The binder, an antibody Fv, covered a surface of EARP-interacting protein homolog made largely of loops and the strands beside them, with exposed aromatic and aliphatic side chains set among charged ones.

Target: MEDDAPVIYGLEFQARALTAQTAETDAIRFLVGTQSLKFDNQIHIIDFDDENNIINKNVLLHQAGEIWHIGASPADKAVLTTCYNKTSDSRVVSCAAVWRMPSDWETGSHESPDDTAHNPQILELLCHLDNSAHGNAACVLWEPMGDGKRVISLADNHALLWDLQESSTQAT

Starting design: VH: EVQLQQSGPELVKPGASVKMSCKASGYTLNLYIIHWNKQSHGKSLEWIGYINPLLDEAGYNHKFKGKATLTVDKSSSTAYMDVRTLTSEDSAVYYCGRSYNDAIAYWGQGTTLTVSS VL: DVLMTQTPLSLPVSLGDQASISCRSSQTLQYRDGEYLLEWYLQKPGQSPKLLIYKLSNRASGVPDRFSGSGSGTDFTLKISRVEAEDLGVYYCFQNLHDPLTFGGGTKLEIK

Predicted starting complex, target first:
Amino acid sequence: MEDDAPVIYGLEFQARALTAQTAETDAIRFLVGTQSLKFDNQIHIIDFDDENNIINKNVLLHQAGEIWHIGASPADKAVLTTCYNKTSDSRVVSCAAVWRMPSDWETGSHESPDDTAHNPQILELLCHLDNSAHGNAACVLWEPMGDGKRVISLADNHALLWDLQESSTQAT
Amino acid sequence: EVQLQQSGPELVKPGASVKMSCKASGYTLNLYIIHWNKQSHGKSLEWIGYINPLLDEAGYNHKFKGKATLTVDKSSSTAYMDVRTLTSEDSAVYYCGRSYNDAIAYWGQGTTLTVSS
Amino acid sequence: DVLMTQTPLSLPVSLGDQASISCRSSQTLQYRDGEYLLEWYLQKPGQSPKLLIYKLSNRASGVPDRFSGSGSGTDFTLKISRVEAEDLGVYYCFQNLHDPLTFGGGTKLEIK
């Protein structure tokens, strides 16, 4: 291929959280979490169309805070985790949660969640991975090649193993 | 298009309470972080607080703690503000606003509150 | 509480003029990496406020490019390169970093 330049996807805000959505087998799909906004951060779903060398995107609102880590369920392509900084009463707390993507996210807008264009897509909170007794949440990893029922998280100097109830990790 | 429809004007006596509403309307029925602001006649805006329906959390300006209570009814896409123990100093226009990129991007038309003996 | 001081309180202009409105905060509004949580709103007579600028210099959707925001630290400026009749009203700066969130006192942009 004569084109040596990278394919570039630009974000309006800083991003530090990146993962592949491994449960998706029909597309080359990545998830990117934004920072730089106190509350109204975003998850960008990036599909790379290798045949046409183009990027397709969808955006989900993550109004819980700045995303430092994002993980994708190996069993359910609609389920993801974030570690994020939540601002409350002038304090910043590192939190972790499991989310479900809305069922119609792929048929929604391909534009920014700009208020002048289309209805933005909203995540559903499935559960918190409460780290308050153990420190600041750093990351959450899914059991590799698992059935989507177990995750491990890091909080300061602790590793926490979580068993997820079936309803909290399943999208319909 | 996103619209925030606030409840109509209120005329109330000192000592009473009032509950104002802010309803998202049109085909955009999702609720985001909602801010509430007060504007006394001829004066600047004063931030009251916010409510985050995603986290079921509210934060308040310390000047309004115990005075204002913010709630949301997700099933009706309506945010509420309850203001108690009214005095003439509470007479103002009250605005709700929906966040976008941490800013108050959409504003309701305002609810005029008049507290008069 | 963070005090937001706007100058001037009243700014008479002729249509087509450049206008410049100043806002000073009592504390830095820097969030991280040179990012400032400073917003500008316009309230036209009888109307609700409307967002113009967020995060110091980002124009909200539908806001003309004649509006620009700048500044650093505690000193911020809104500029209107060519004032039009629809730009008249009261401009407020707003800080979204320190609780409680606070507005400036307003600057009235009016015809000379």
């Amino acid at each position: 291929m004569e084109d040596d330049a990278p394919v570039i996807y630009g974000l309006e805000f800083q991003a530090r959280a990146l993962t592949a959505q491994t449960a998706e087998t029909d597309a080359i799909r990545f998830l990117v979490g934004t920072q730089s906004l106190k509350f109204d951060n975003q998850i960008h779903i990036i599909d790379f169309d290798d045949e046409n060398n183009i990027i397709n995107k969808n955006v989900l609102l993550h109004q819980a805070g700045e995303i430092w880590h994002i993980g994708a369920s190996p069993a359910d392509k609609a389920v993801l985790t974030t570690c994020y900084n939540k601002t409350s009463d002038s304090r910043v707390v590192s939190c972790a949660a499991v989310w479900r993507m809305p069922s119609d996210w792929e048929t929604g807008s391909h534009e920014s969640p700009d208020d002048t264009a289309h209805n933005p897509q909203i995540l559903e909170l499935l559960c918190h991975l409460d780290n308050s007794a153990h420190g600041n949440a750093a990351c959450v990893l899914w059991e590799p090649m698992g059935d989507g029922k177990r995750v491990i998280s890091l909080a300061d100097n602790h590793a926490l193993l979580w068993d997820l109830q079936e309803s909290s990790t399943q999208a319909t | 298009e996103v619209q925030l429809q606030q409840s109509g004007p209120e005329l109330v006596k000192p000592g009473a309470s009032v509950k104002m509403s802010c309803k998202a309307s049109g085909y955009t029925l999702n609720l985001y972080i909602i801010h509430w602001n007060k504007q006394s006649h001829g004066k600047s805006l004063e931030w009251i607080g916010y409510i985050n329906p995603l986290l079921d959390e509210a934060g308040y300006n310390h000047k309004f703690k115990g005075k204002a209570t913010l709630t949301v009814d997700k099933s009706s896409s309506t945010a509420y503000m309850d203001v108690r123990t009214l005095t003439s100093e509470d007479s103002a226009v009250y605005y709700c606003g929906r966040s976008y990129n941490d800013a108050i991007a959409y504003w309701g038309q305002g609810t005029t509150l008049t507290v008069s003996s | 509480d963070v005090l937001m001081t706007q100058t001037p309180l009243s700014l008479p202009v002729s249509l087509g003029d450049q206008a410049s409105i100043s806002c000073r905060s009592s504390q830095t509004l820097q969030y991280r990496d040179g990012e400032y949580l400073l917003e500008w709103y316009l309230q036209k007579p009888g109307q609700s406020p409307k967002l113009l600028i967020y995060k110091l210099s980002n124009r909200a959707s539908g806001v003309p490019d004649r509006f620009s925001g700048s500044g650093s630290g505690t000193d911020f400026t809104l500029k209107i390169s060519r004032v039009e009749a629809e730009d008249l009203g009261v401009y407020y700066c707003f800080q979204n970093l320190h609780d409680p969130l606070t507005f400036g006192g307003g600057t009235k942009l009016e015809i000379k």

All structures were computed, and whether a replacement helped or hurt binding was a prediction that no measurement confirmed. Numbering runs sequentially along each chain. Binder residues carry VH or VL, and all others belong to the target. Each step was compared with the baseline, the best design up to that point.

## Step 1: VH N52D

VH N52, in CDR-H2, hydrogen-bonded to the backbone of Q63. Aspartate was predicted to be deleterious. The variant could not be placed reliably on the target, but the loss of the amide's hydrogen-bond donor was a plausible cause.

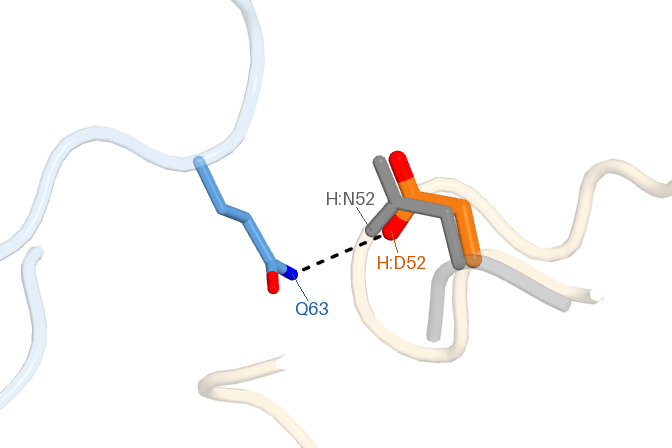
VH N52D beside Q63, with the old side chain gray, the new one orange and target residues blue. The close-ups each come from a single predicted structure, whose polar contacts are dashed; the text goes by what most predictions agree on, which may be fewer bonds.

## Step 2: VH D102K

VH D102, in CDR-H3, lay against L37, K38 and F39 and hydrogen-bonded to the backbone from K38 to D40, despite the like charge of D40. With lysine, predicted binding was far weaker. No trustworthy pose emerged. The carboxylate had probably been accepting bonds from backbone NH groups, which lysine cannot do.

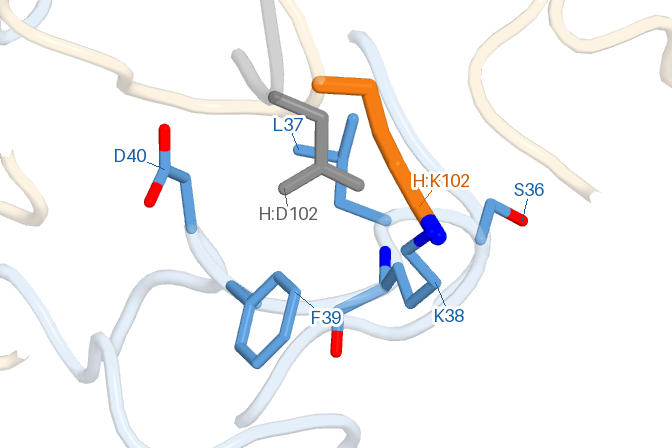
VH D102K laid onto the earlier pose, beside the target loop from S36 to D40.

## Step 3: VH L55T

VH L55, in CDR-H2, rested on A64 and K86. Threonine weakened predicted binding and left the pose uncertain. Being shorter and more polar, it may have covered this patch poorly.

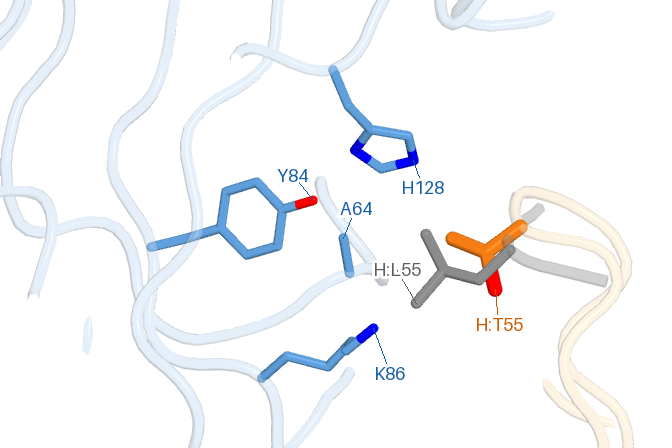
VH L55T near A64, Y84, K86 and H128.

## Step 4: VH T28S

VH T28, in CDR-H1, only grazed N119. Serine was predicted to be neutral, and the baseline stood. It made no lasting contact, while neighbouring residues traded contacts around L61, Q63 and I122. The lost methyl group apparently mattered little.

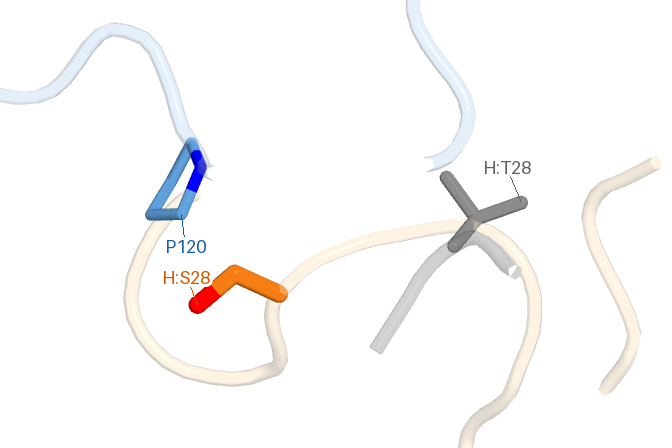
VH T28S near P120, with the old binder laid onto the new pose.

## Step 5: VL D99E

VL D99, in CDR-L3, hydrogen-bonded to the side chain and backbone of S90. Glutamate was predicted to be beneficial and entered the baseline. It held no steady contact in this model, although VL L37 now packed against K38. These contacts did not clearly explain the gain.

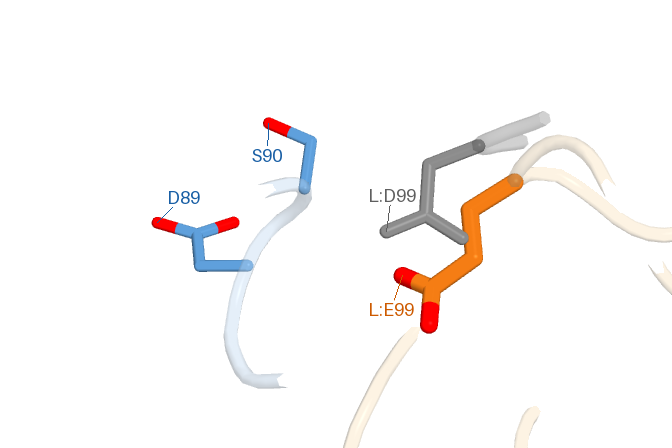
VL D99E beside D89 and S90.

## Step 6: VH I33V

VH I33, in CDR-H1, packed against F39 and Q63. Predicted binding was weaker with valine. It still touched F39 but no longer Q63, and VH Y32 lost its hold on P120 and I122. Contacts gained elsewhere, including a salt bridge from VH R98 to D114, apparently did not make up for the shorter reach.

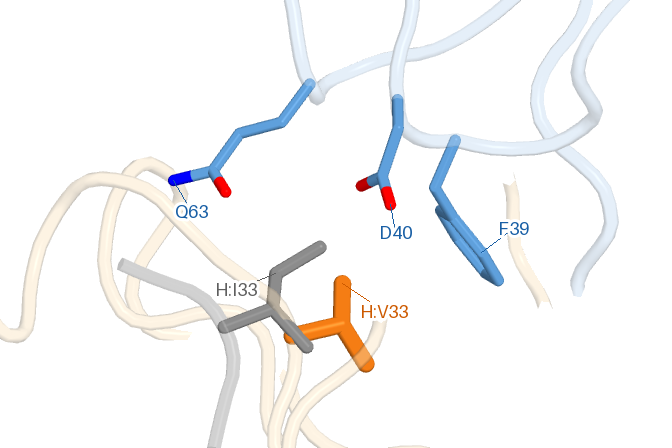
VH I33V with F39, D40 and Q63.

## Step 7: VH Y100W

VH Y100, in CDR-H3, lay against H118. Tryptophan strengthened predicted binding and was carried forward. It kept the packing and added a hydrogen bond to H118, suggesting that the indole offered both a broad face and a well-placed polar group.

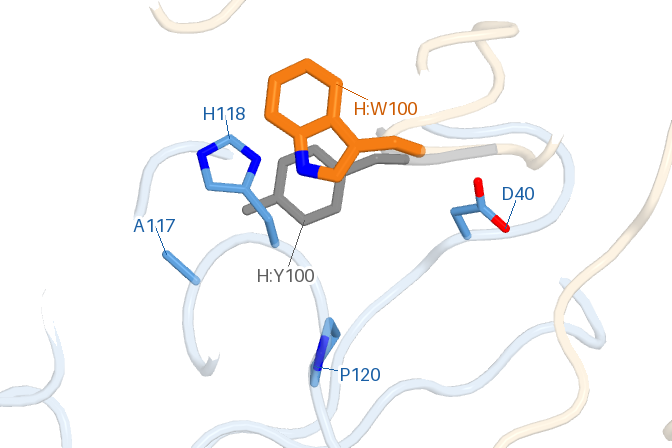
VH Y100W among D40, A117, H118 and P120.

## Step 8: VH I33R

Arginine replaced VH I33, which still bridged F39 and Q63. The change was predicted to be strongly deleterious. No dependable pose was found, but a long, charged side chain probably suited the space beside the phenyl ring badly.

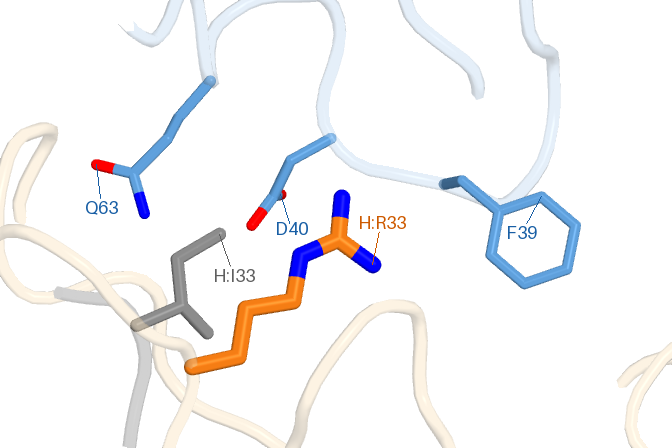
VH I33R with F39, D40 and Q63.

## Step 9: VL N96H

VL N96, in CDR-L3, bonded to K38 through both its backbone and its side chain. Histidine gave weaker predicted binding. Only the backbone bond survived, and the binder shifted, with VH Y32 losing N119, P120 and I122 as its neighbours gained contacts. The wider rearrangement may have mattered more than the missing bond.

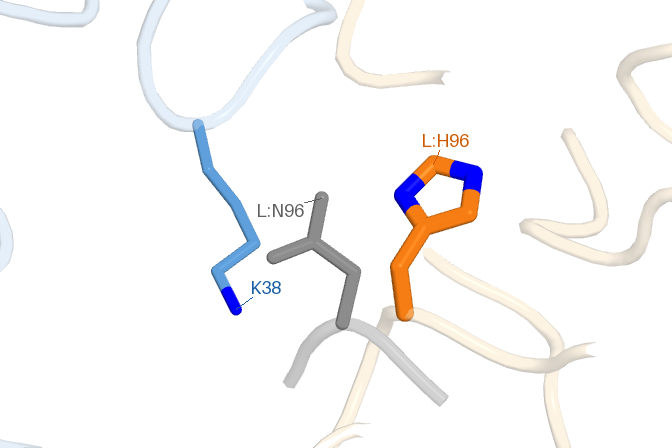
VL N96H beside K38.

## Step 10: VL L101V

VL L101, in CDR-L3, brushed K38. Valine was predicted to be deleterious. Its contact with K38 was just as faint, so the target contacts offered no explanation; leucine may have helped support the surrounding loops.

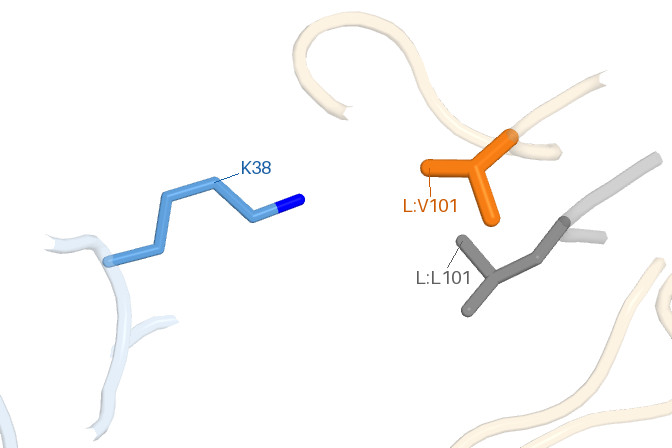
VL L101V near K38.

## Step 11: VH L55Y

In this baseline, VH L55 packed on A64. Predicted binding fell sharply with tyrosine. The ring touched both A64 and K86, but CDR-H1 rearranged and VH Y32 let go of N119 and P120. Together with the threonine result, this suggested a site suited to a medium-sized aliphatic group.

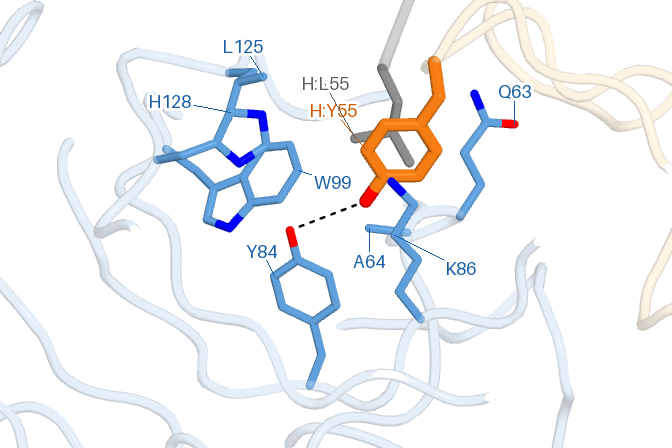
VH L55Y near Q63, A64, K86 and W99.

## Step 12: VH L54Q

VH L54, in CDR-H2, sat against Q63 and W99. Glutamine was predicted to be beneficial and joined the baseline. It kept both contacts, reached I122 and hydrogen-bonded to the backbone of L61, Q63 and L123, although VH S99 lost a bond to Q63. The amide likely satisfied backbone groups that leucine could only cover.

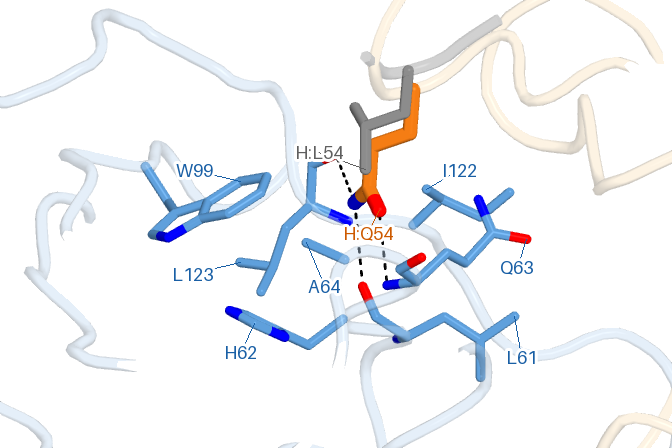
VH L54Q among L61, Q63, W99, I122 and L123.

## Step 13: VH Q54W

Tryptophan took the place of the new VH Q54, with its packing and its bonds to the L61, Q63 and L123 backbone. Predicted binding was much weaker. The indole lay on Q63, A64 and W99 but made none of those bonds, and VH Y32 lost N119, P120 and I122. Bulk seemed a poor substitute for polar fit.

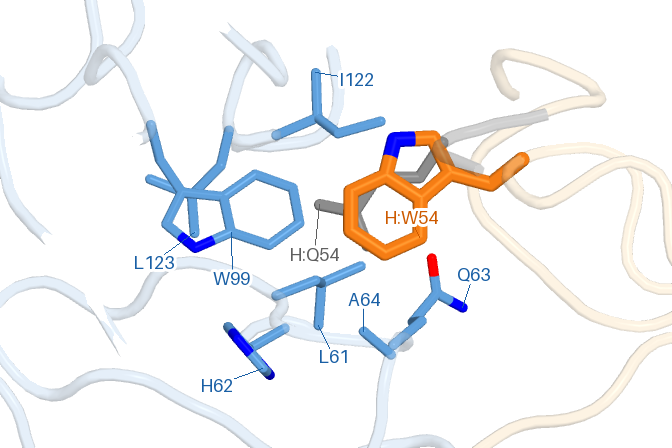
VH Q54W among L61, Q63, A64, W99 and L123.

## Step 14: VH Y106F

VH Y106, in CDR-H3, hydrogen-bonded to H118. Removing its hydroxyl was predicted to be neutral, so tyrosine stayed. Phenylalanine packed against H118 instead, which may have offset the lost bond.

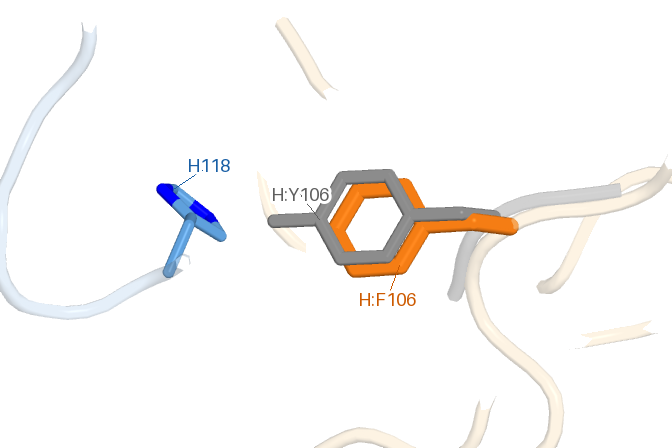
VH Y106F beside H118.

## Step 15: VL N96Y

VL N96, with its two bonds to K38, was changed to tyrosine. Predicted binding was about the same, and the baseline was retained. The ring packed on F39, the backbone of VL L97 took up a bond to K38, and VL Y31 and VL K55 touched L37. These gains probably compensated in a way that those with histidine had not.

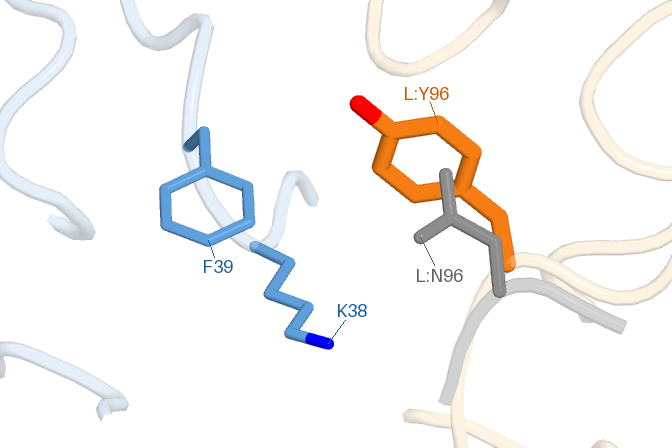
VL N96Y with K38 and F39.

## Step 16: VH I33N

Asparagine was tried in place of VH I33 and its packing on F39 and Q63. It was predicted to be highly deleterious. It scarcely reached either residue, and VH Y32 came away from N119, P120 and I122. As with valine and arginine, the result pointed to a need for isoleucine's size and nonpolar surface.

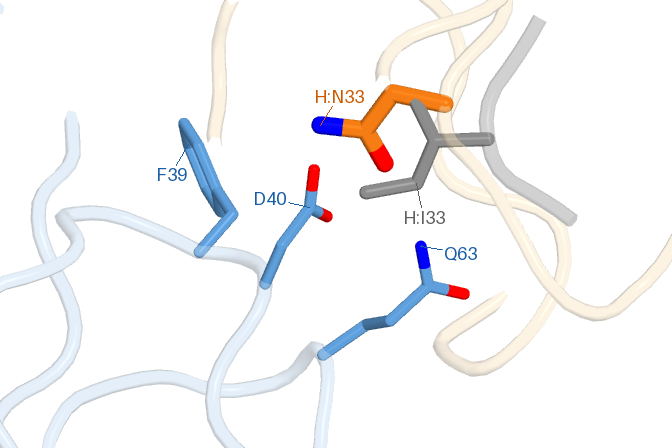
VH I33N with F39, D40 and Q63.

## Step 17: VH L29R

VH L29, in CDR-H1, had no stable contact with the target. Arginine was predicted to be neutral and was not kept. It formed a salt bridge with D104, and VH Y32 packed on P120. A charge pair at the rim may have gained little over solvation by water.

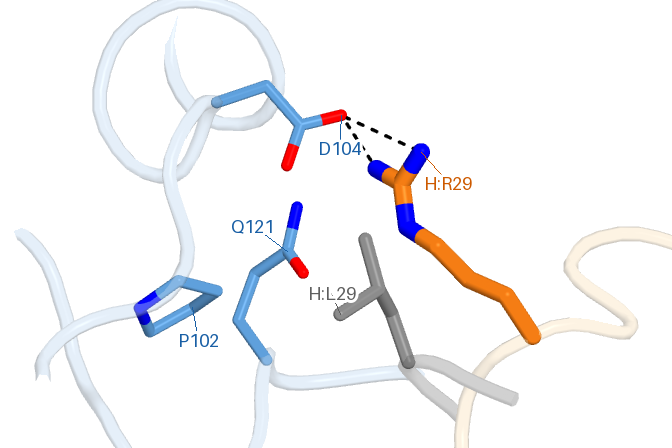
VH L29R near P102, D104 and Q121.

## The resulting design

The best design combined VL D99E, VH Y100W and VH L54Q. Its predicted binding was far stronger than that of the start, and its interface was modelled with confidence.

Final design: VH: EVQLQQSGPELVKPGASVKMSCKASGYTLNLYIIHWNKQSHGKSLEWIGYINPQLDEAGYNHKFKGKATLTVDKSSSTAYMDVRTLTSEDSAVYYCGRSWNDAIAYWGQGTTLTVSS VL: DVLMTQTPLSLPVSLGDQASISCRSSQTLQYRDGEYLLEWYLQKPGQSPKLLIYKLSNRASGVPDRFSGSGSGTDFTLKISRVEAEDLGVYYCFQNLHEPLTFGGGTKLEIK

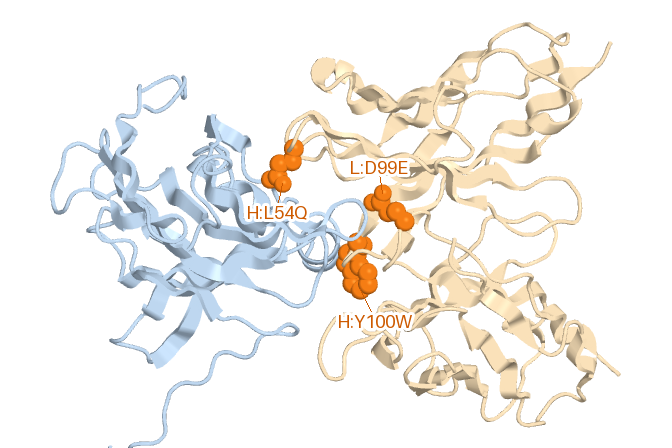
The whole final complex, with the target pale blue, the binder pale orange and side chains that differ from the start as orange spheres.

The predictions favored a binder anchored on target backbone. That meant aspartate at VH 102 against the K38 to D40 loop, asparagine at VH 52 by Q63, and glutamine at VH 54 between L61, Q63 and L123. Around these anchors they favored closely sized aliphatic groups, with isoleucine at VH 33 on F39 and leucine at VH 55 on A64. H118 was best met by tryptophan at VH 100, with either tyrosine or phenylalanine at VH 106.

In VL, the predictions accepted asparagine or tyrosine at 96, but not histidine. They preferred leucine at 101 and glutamate at 99, for unclear reasons, as the glutamate ended up against the like-charged D89. Salt bridges from VH E57 to K86 and VL R32 to E66 persisted but were never tested.

The changes to avoid, by these predictions, were altered charge at VH 52 or 102, large rings at VH 54 or 55, and smaller or polar side chains at VH 33 or 55. Several variants with weaker predicted binding also pulled VH Y32 from the N119 to I122 loop, so that contact appeared worth preserving.